The target was a Post-SET domain-containing protein from Actinomycetota.

Target sequence: MGTREERIGKNEALFREVNERIREITTYDEDAEFLCECGDATCTEAIHMTLGEYEGLRADPTHFAVIAGHELPDVEQVILQNDRFAVVEKGIGDATKVALETDPRS

Starting nanobody, numbered sequentially along the chain: QVQLAESGGGLVQPGGSLRLSCSASGGIDIFAIMGWYRQAPGKQRELVASIMIKFSPLTNYADSVKGRFTISRDNVEKRVYLEMNNLKPEDTAVYYCNARRRGEEYWGQGTQVTVSS

Predicted complex (target, then binder):
Amino acid sequence: MGTREERIGKNEALFREVNERIREITTYDEDAEFLCECGDATCTEAIHMTLGEYEGLRADPTHFAVIAGHELPDVEQVILQNDRFAVVEKGIGDATKVALETDPRS
Amino acid sequence: QVQLAESGGGLVQPGGSLRLSCSASGGIDIFAIMGWYRQAPGKQRELVASIMIKFSPLTNYADSVKGRFTISRDNVEKRVYLEMNNLKPEDTAVYYCNARRRGEEYWGQGTQVTVSS
């Protein structure tokens, strides 16, 4: 396995891929329970999001949604947070590279 | 090269209001998130408010400004606004517009807000 940052990025990207599948099967005017996209591969938390919120999240491949407290401050920054979730931005090399390279919307 | 331009700062008495505006050369639609940060003398720059630009207008506020400040966007005028109400001396700072796209950050030059009697 690569660096810690690379492993974190791969875990987050896998959760994002599952959430893309959830998005595909959700109708335009519904909400869904999406997976927390944190770097802990064993995380089972869900985030309630509207489709508009989810599409806004996916507009930047370096952004991930996590349950509050699941962020990793040494490799990412919280850039938006509400009472349901936080949006983090990858700010460190290998994790950012993985996030960009695995962008499901590219 | 993207450039952010702030306006609307100034001097105001406690309890007063100001509206800050931010525009981006080429429009705001290329960004995922925009927001406002502030920096008082001798302090670190801190987040004031942020907003998702595309799709749902998710917003976030620092605890110190909740209920007093409102961030909004106008996709027709291509601007992000910060409405600041019930201003306090503690809100005195330089306010910076911030925008984020694909892991890159963009900053305006800042606009001074001074709350003093």
């Amino acid at each position: 396995m690569g660096t810690r940052e690379e492993r974190i990025g791969k875990n987050e990207a896998l959760f994002r891929e599952v959430n893309e599948r959830i998005r595909e099967i959700t109708t335009y005017d519904e909400d869904a329970e999406f997976l927390c996209e944190c770097g802990d591969a064993t995380c089972t938390e869900a985030i309630h999001m509207t489709l508009g919120e989810y599409e806004g999240l996916r507009a930047d491949p370096t952004h991930f949604a996590v349950i509050a407290g699941h962020e990793l401050p040494d490799v990412e920054q919280v850039i938006l947070q509400n009472d349901r979730f936080a949006v983090v931005e990858k700010g460190i090399g290998d994790a950012t590279k993985v996030a960009l390279e695995t962008d499901p919307r590219s | 090269q993207v450039q952010l331009a702030e306006s609307g700062g100034g001097l105001v008495q406690p309890g007063g209001s100001l509206r800050l505006s931010c525009s981006a050369s080429g429009g705001i639609d290329i960004f995922a998130i925009m927001g406002w940060y502030r920096q008082a003398p001798g302090k670190q720059r801190e987040l004031v408010a942020s907003i998702m630009i595309k799709f749902s207008p998710l917003t976030n506020y620092a605890d110190s400004v909740k209920g007093r400040f409102t961030i909004s966007r106008d996709n027709v005028e291509k601007r992000v606004y910060l409405e600041m109400n019930n201003l306090k001396p503690e809100d005195t700072a330089v306010y910076y517009c911030n925008a984020r796209r694909r892991g890159e950050e963009y900053w305006g030059q800042g606009t001074q807000v001074t709350v003093s009697s």

All structures were models, and any gain, loss or preservation of binding was assessed by computation, not by experiment.

The E104N mutant, altered in the binder's CDR3, ranked level with the starting design, which remained the template. Neither glutamate nor asparagine made a steady contact with the target, so the negative charge seemed to contribute little.

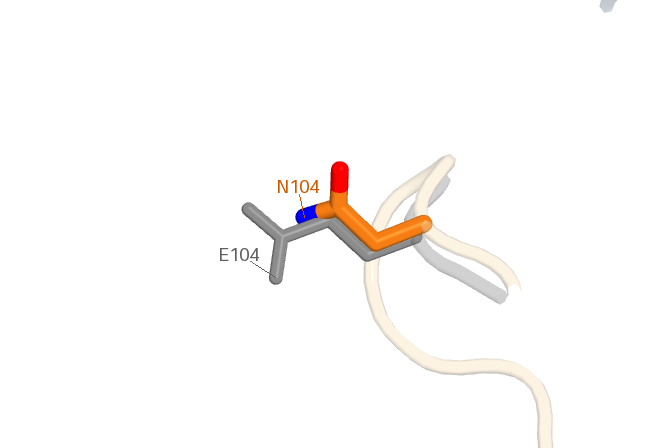
E104N, with no target residue near enough to draw; close-ups show the old side chain in gray, the new one in orange and target residues in blue. Here and below, any dashes link polar atoms that lie close in one sampled model; the description keeps to bonds found in a majority of the models.

M52I, in CDR2, ranked far lower and was discarded. Methionine had lain against G56 and L57 of a target helix, whereas the mutant could not be placed on the target with confidence. Isoleucine branches next to the backbone and may have fitted poorly where a slender, flexible chain had sat.

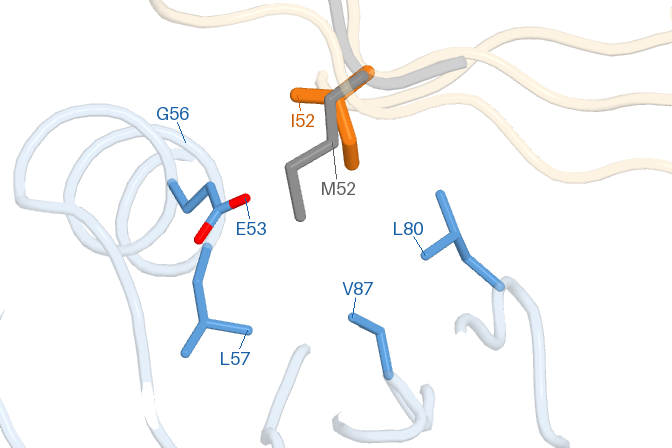
M52I with target E53, G56, L57, L80 and V87.

Reversing the charge at binder position 104 with E104K left the rank essentially unchanged, and the template stood. Lysine, like glutamate, found no lasting partner, although binder M52 lost its contact with target L57. Position 104 appeared indifferent to charge.

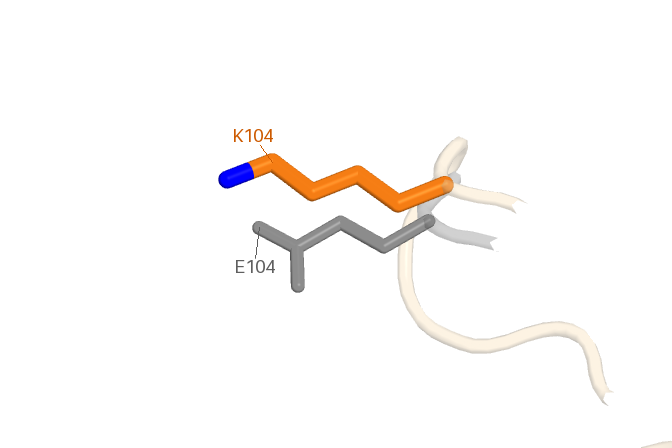
E104K, with no target residue within drawing distance.

The CDR2 change L58Y ranked far below the template and was dropped. Leucine had rested against target E53, L80 and F85, but tyrosine gave no reliable model of the complex. A large ring bearing a hydroxyl was plausibly a poor match for this partly hydrophobic site.

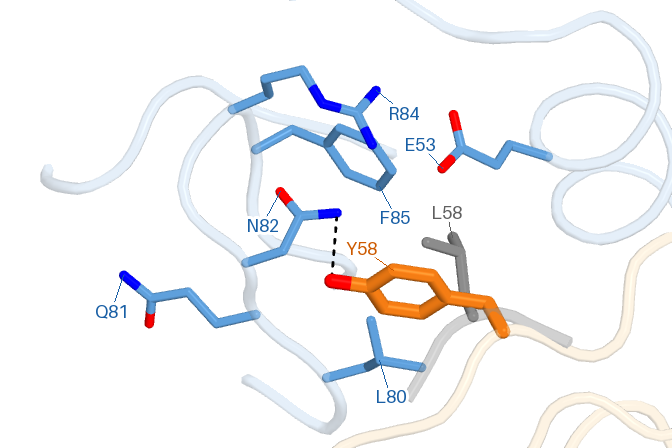
L58Y with target E53, L80, Q81, N82, R84 and F85.

S56T, also in CDR2, ranked about the same as the template and was not adopted. Threonine met target G52 and E53 just as serine had, while binder M52 lost contact with target L57. The extra methyl group was accommodated without evident benefit.

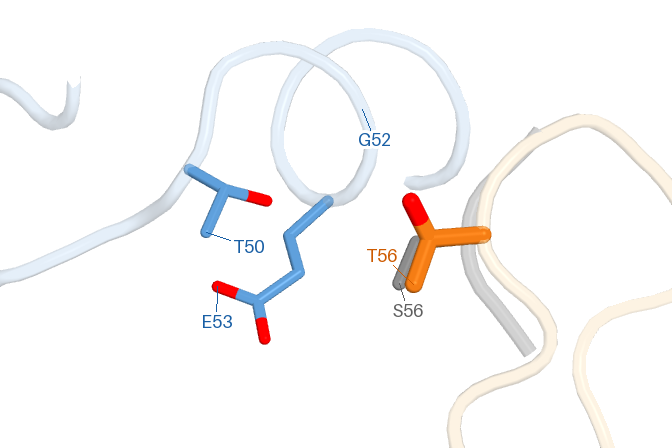
S56T with target T50, G52 and E53.

With R102I in CDR3, the design ranked far lower, and arginine was kept. It had lain against P61 in a target loop and formed a hydrogen bond through its backbone to target D60. The mutant had no dependable pose. Because isoleucine can offer the same backbone bond, the result suggested that the long, charged side chain itself mattered.

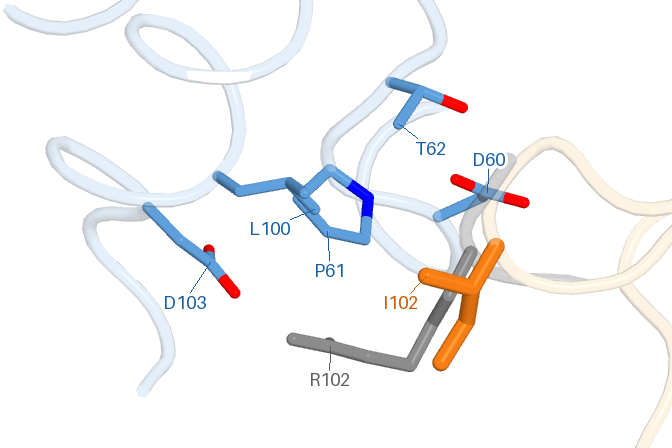
R102I with target D60, P61, T62, L100 and D103.

L58F ranked lower and was set aside. Phenylalanine retained the leucine's contacts with target L80 and F85 but touched N82 in place of E53, and binder M52 lost target L57. Both aromatic residues thus fared worse than leucine, consistent with limited room, and the hydroxyl may have accounted for the larger penalty of tyrosine.

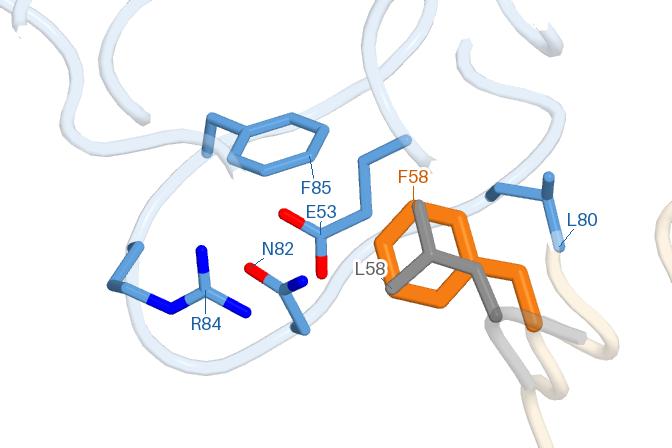
L58F with target E53, L80, N82, R84 and F85.

The CDR3 charge reversal R100E ranked far lower and was not retained. Arginine had leaned on target I79 and formed a salt bridge with target E89, whereas glutamate yielded no trustworthy complex. The change probably replaced an attraction with repulsion between acids, while also shortening the chain that had covered I79.

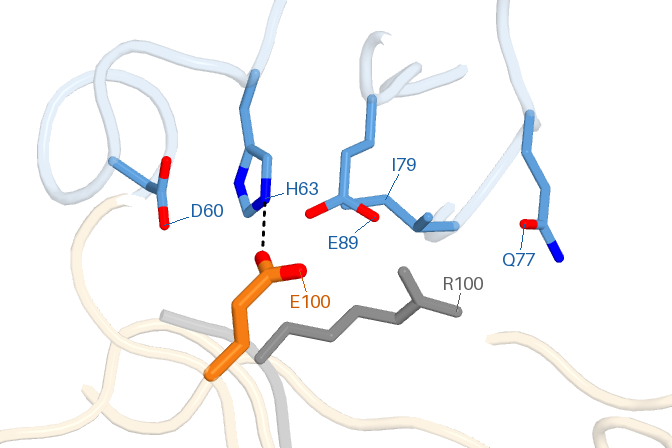
R100E with target D60, H63, Q77, I79 and E89.

S50N, in CDR2, ranked higher and became the template. Asparagine preserved the hydrogen bond that serine had made to the backbone of I79, on a target strand. Elsewhere, binder M52 lost target L57, and the framework residue N60 lost target Q81. The longer amide may have reached the strand with better geometry, but the contacts alone did not explain the gain.

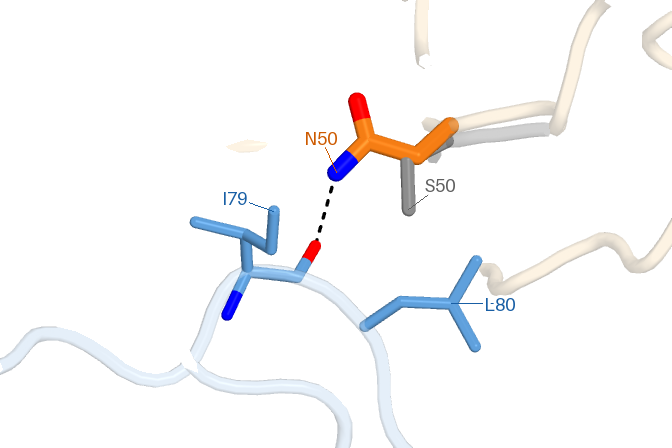
S50N with target I79 and L80.

Added to S50N, the CDR1 change I33V ranked higher again and was carried forward. Isoleucine had pressed against target H63 and I79, while valine only grazed these residues and L80. Removing one carbon kept the position hydrophobic and may have eased crowding against the target strands.

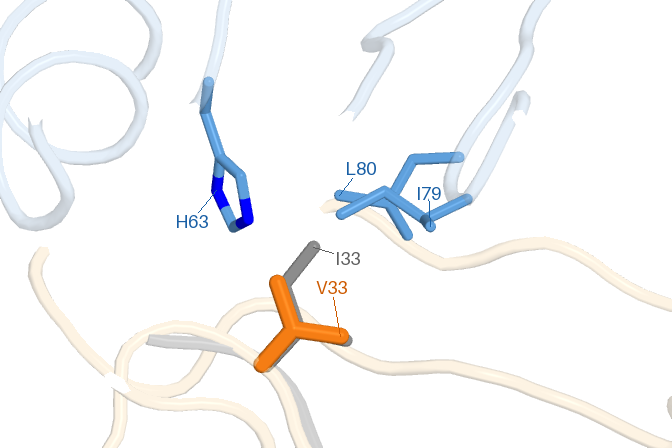
I33V with target H63, I79 and L80.

G103D, in CDR3, ranked far lower than this template and was rejected. The glycine backbone had formed a hydrogen bond with target T62. Aspartate lost that bond and merely brushed target L100, and a new contact between binder V33 and target L80 did not compensate. The loop may have needed the small size or backbone freedom of glycine.

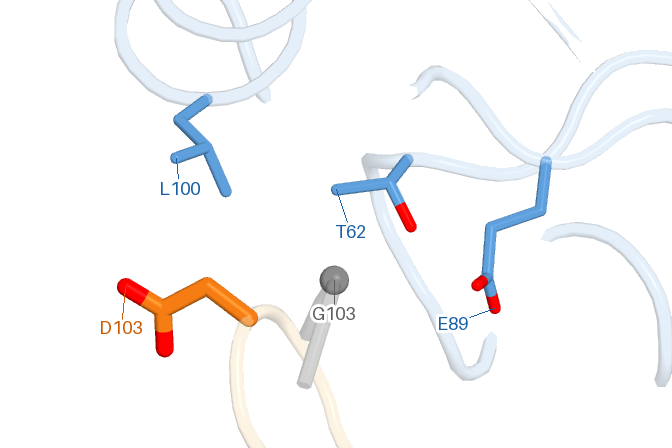
G103D with target T62, E89 and L100.

A positive charge at the same position, G103R, also ranked far lower and was discarded. The bond to target T62 vanished, and arginine only skimmed target E89 and I92. The wider interface shifted: binder N50 gained contact with target L80, and binder N60 bonded to the backbone of target Q81, while binder A32, M52 and S56 parted from target D60, L80 and E53, respectively. The similar cost of opposite charges pointed to size or loop shape as the cause.

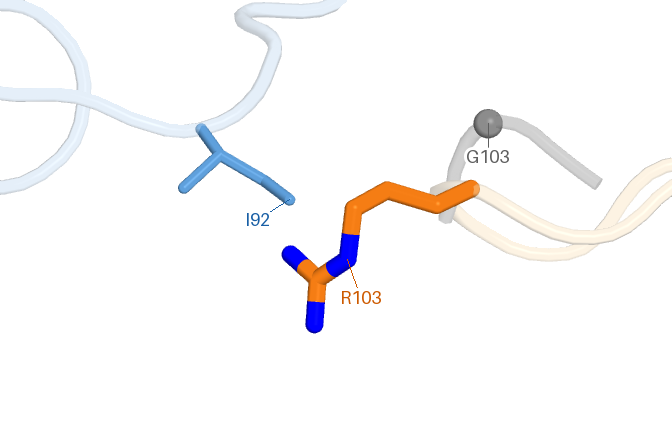
G103R with target I92, the old binder being superimposed on the new pose.

The rank held steady with A32S in CDR1, so the template kept alanine. That residue had touched target A59 and D60. Serine stayed against D60 and added a hydrogen bond to it, while binder K54 took up contact with target A59. The new bond brought no clear advantage, perhaps because it only replaced bonds to water.

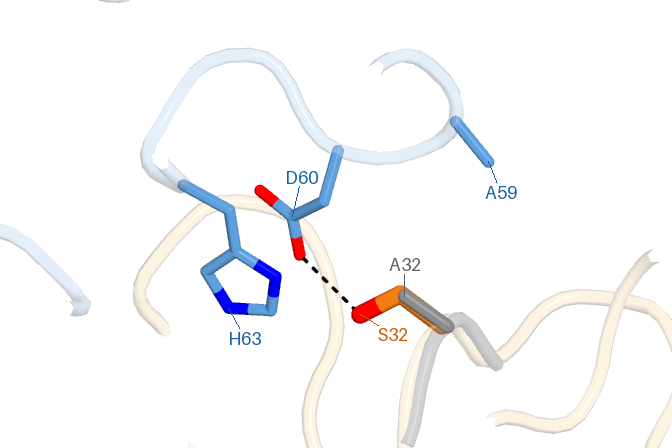
A32S with target A59, D60 and H63.

R102I, now made on the template carrying S50N and I33V, again ranked far lower and was dropped. Here isoleucine kept the backbone hydrogen bond to target D60 and the contact with target P61. It lacked the arginine's contact with target L100 and its salt bridge with target D103, which suggested that reach and positive charge gave this side chain its value.

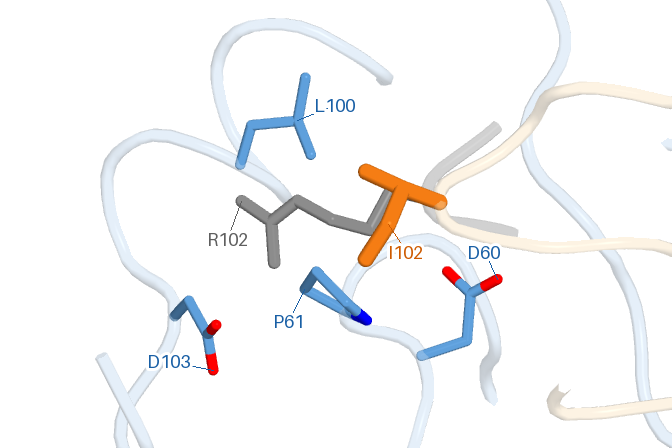
R102I with target D60, P61, L100 and D103.

The CDR3 mutant E105Q ranked higher and became the new template. Glutamate had made no stable contact, and glutamine touched target E89 only lightly. Removing a negative charge near that acid may have relieved repulsion. The backbone hydrogen bond between binder G103 and target T62 was lost, so it was apparently dispensable in this design.

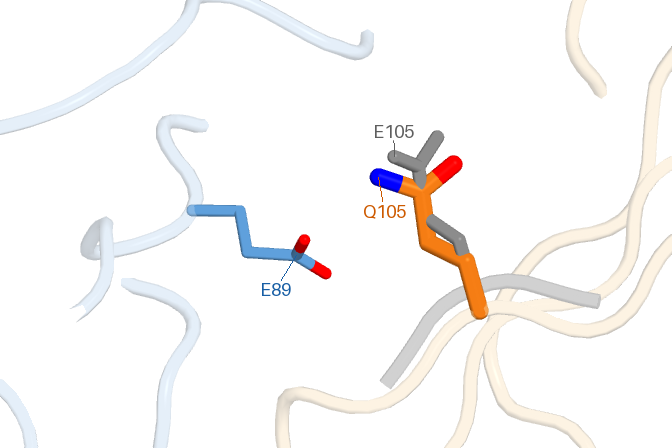
E105Q with target E89.

M52L ranked below the template, and methionine was retained. Leucine met target G56 and L80, as methionine had in this background, so the contacts did not account for the decline. Together with M52I, the result suggested a preference for an unbranched chain, with branching perhaps more costly close to the backbone.

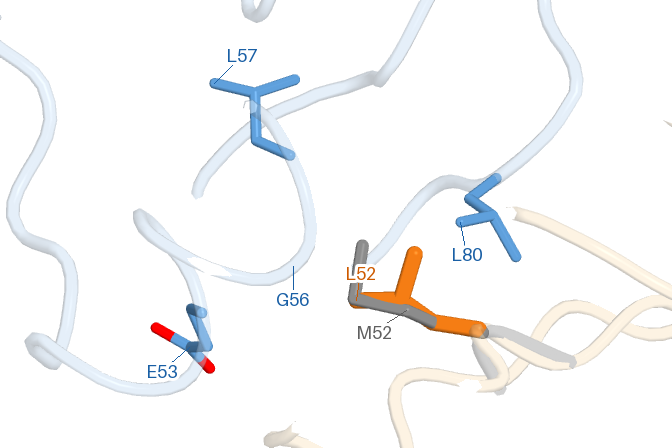
M52L with target E53, G56, L57 and L80.

G103V ranked lower and left the template as it was. Glycine had been in slight contact with target D60 and T62, and valine was similarly loose against target T62, T96 and L100. Binder N60 gained target Q81, but binder A32 lost target A59, and binder R102 lost its salt bridge with target D103. Even an uncharged side chain therefore seemed to disturb the loop and its neighboring arginine.

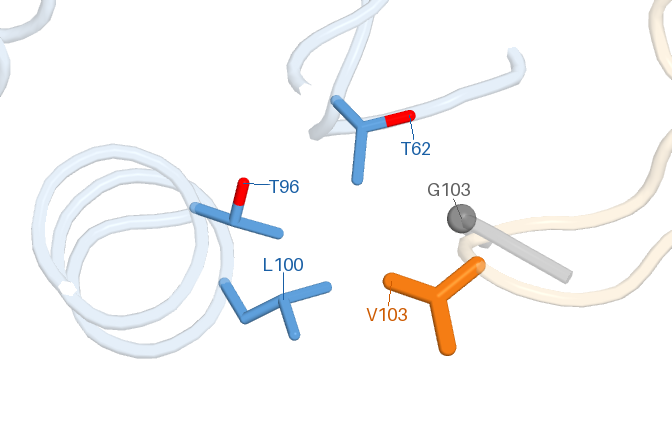
G103V with target T62, T96 and L100.

The best design combined I33V, S50N and E105Q. It ranked far higher than the starting nanobody, and its interface was predicted with confidence.

Final sequence: QVQLAESGGGLVQPGGSLRLSCSASGGIDIFAVMGWYRQAPGKQRELVANIMIKFSPLTNYADSVKGRFTISRDNVEKRVYLEMNNLKPEDTAVYYCNARRRGEQYWGQGTQVTVSS

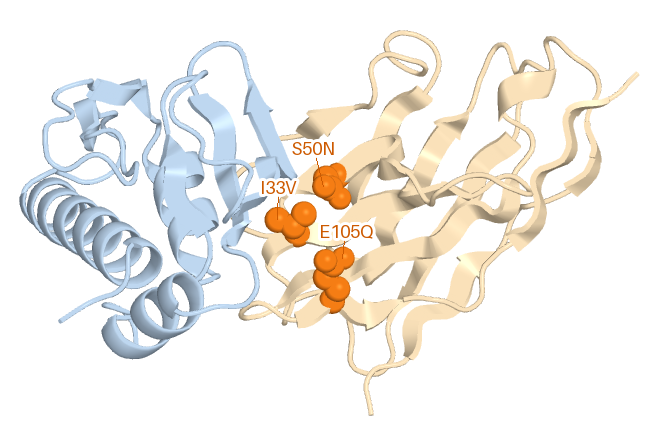
The final complex, with the target in pale blue, the binder in pale orange and the side chains that differ from the start as orange spheres.

Overall, the predictions favored a binder that paired positive charge with target acids and covered the nearby hydrophobic surface with modestly sized side chains. In CDR3, they favored arginine at 100, against target I79 and E89, and arginine at 102, against target D60, P61, L100 and D103. Glycine was preferred at binder position 103 and neutral glutamine over glutamate at 105, while position 104 tolerated either charge or none.

In CDR1 and CDR2, the models favored valine at 33 beside target L80, asparagine at 50 bonded to the backbone of target I79, flexible methionine at 52 against target G56 and L80, and leucine at 58 against target E53 and F85. Alanine or serine served at binder position 32, and serine or threonine at 56. Binder F55, lying on target G52, E55 and G56, and binder N60, on target L80, completed the interface but were never varied. The binder changes to avoid, as far as the predictions showed, were branched residues at 52, aromatic rings at 58, an acid at 100, a short hydrophobic residue at 102 and replacement of the glycine at 103.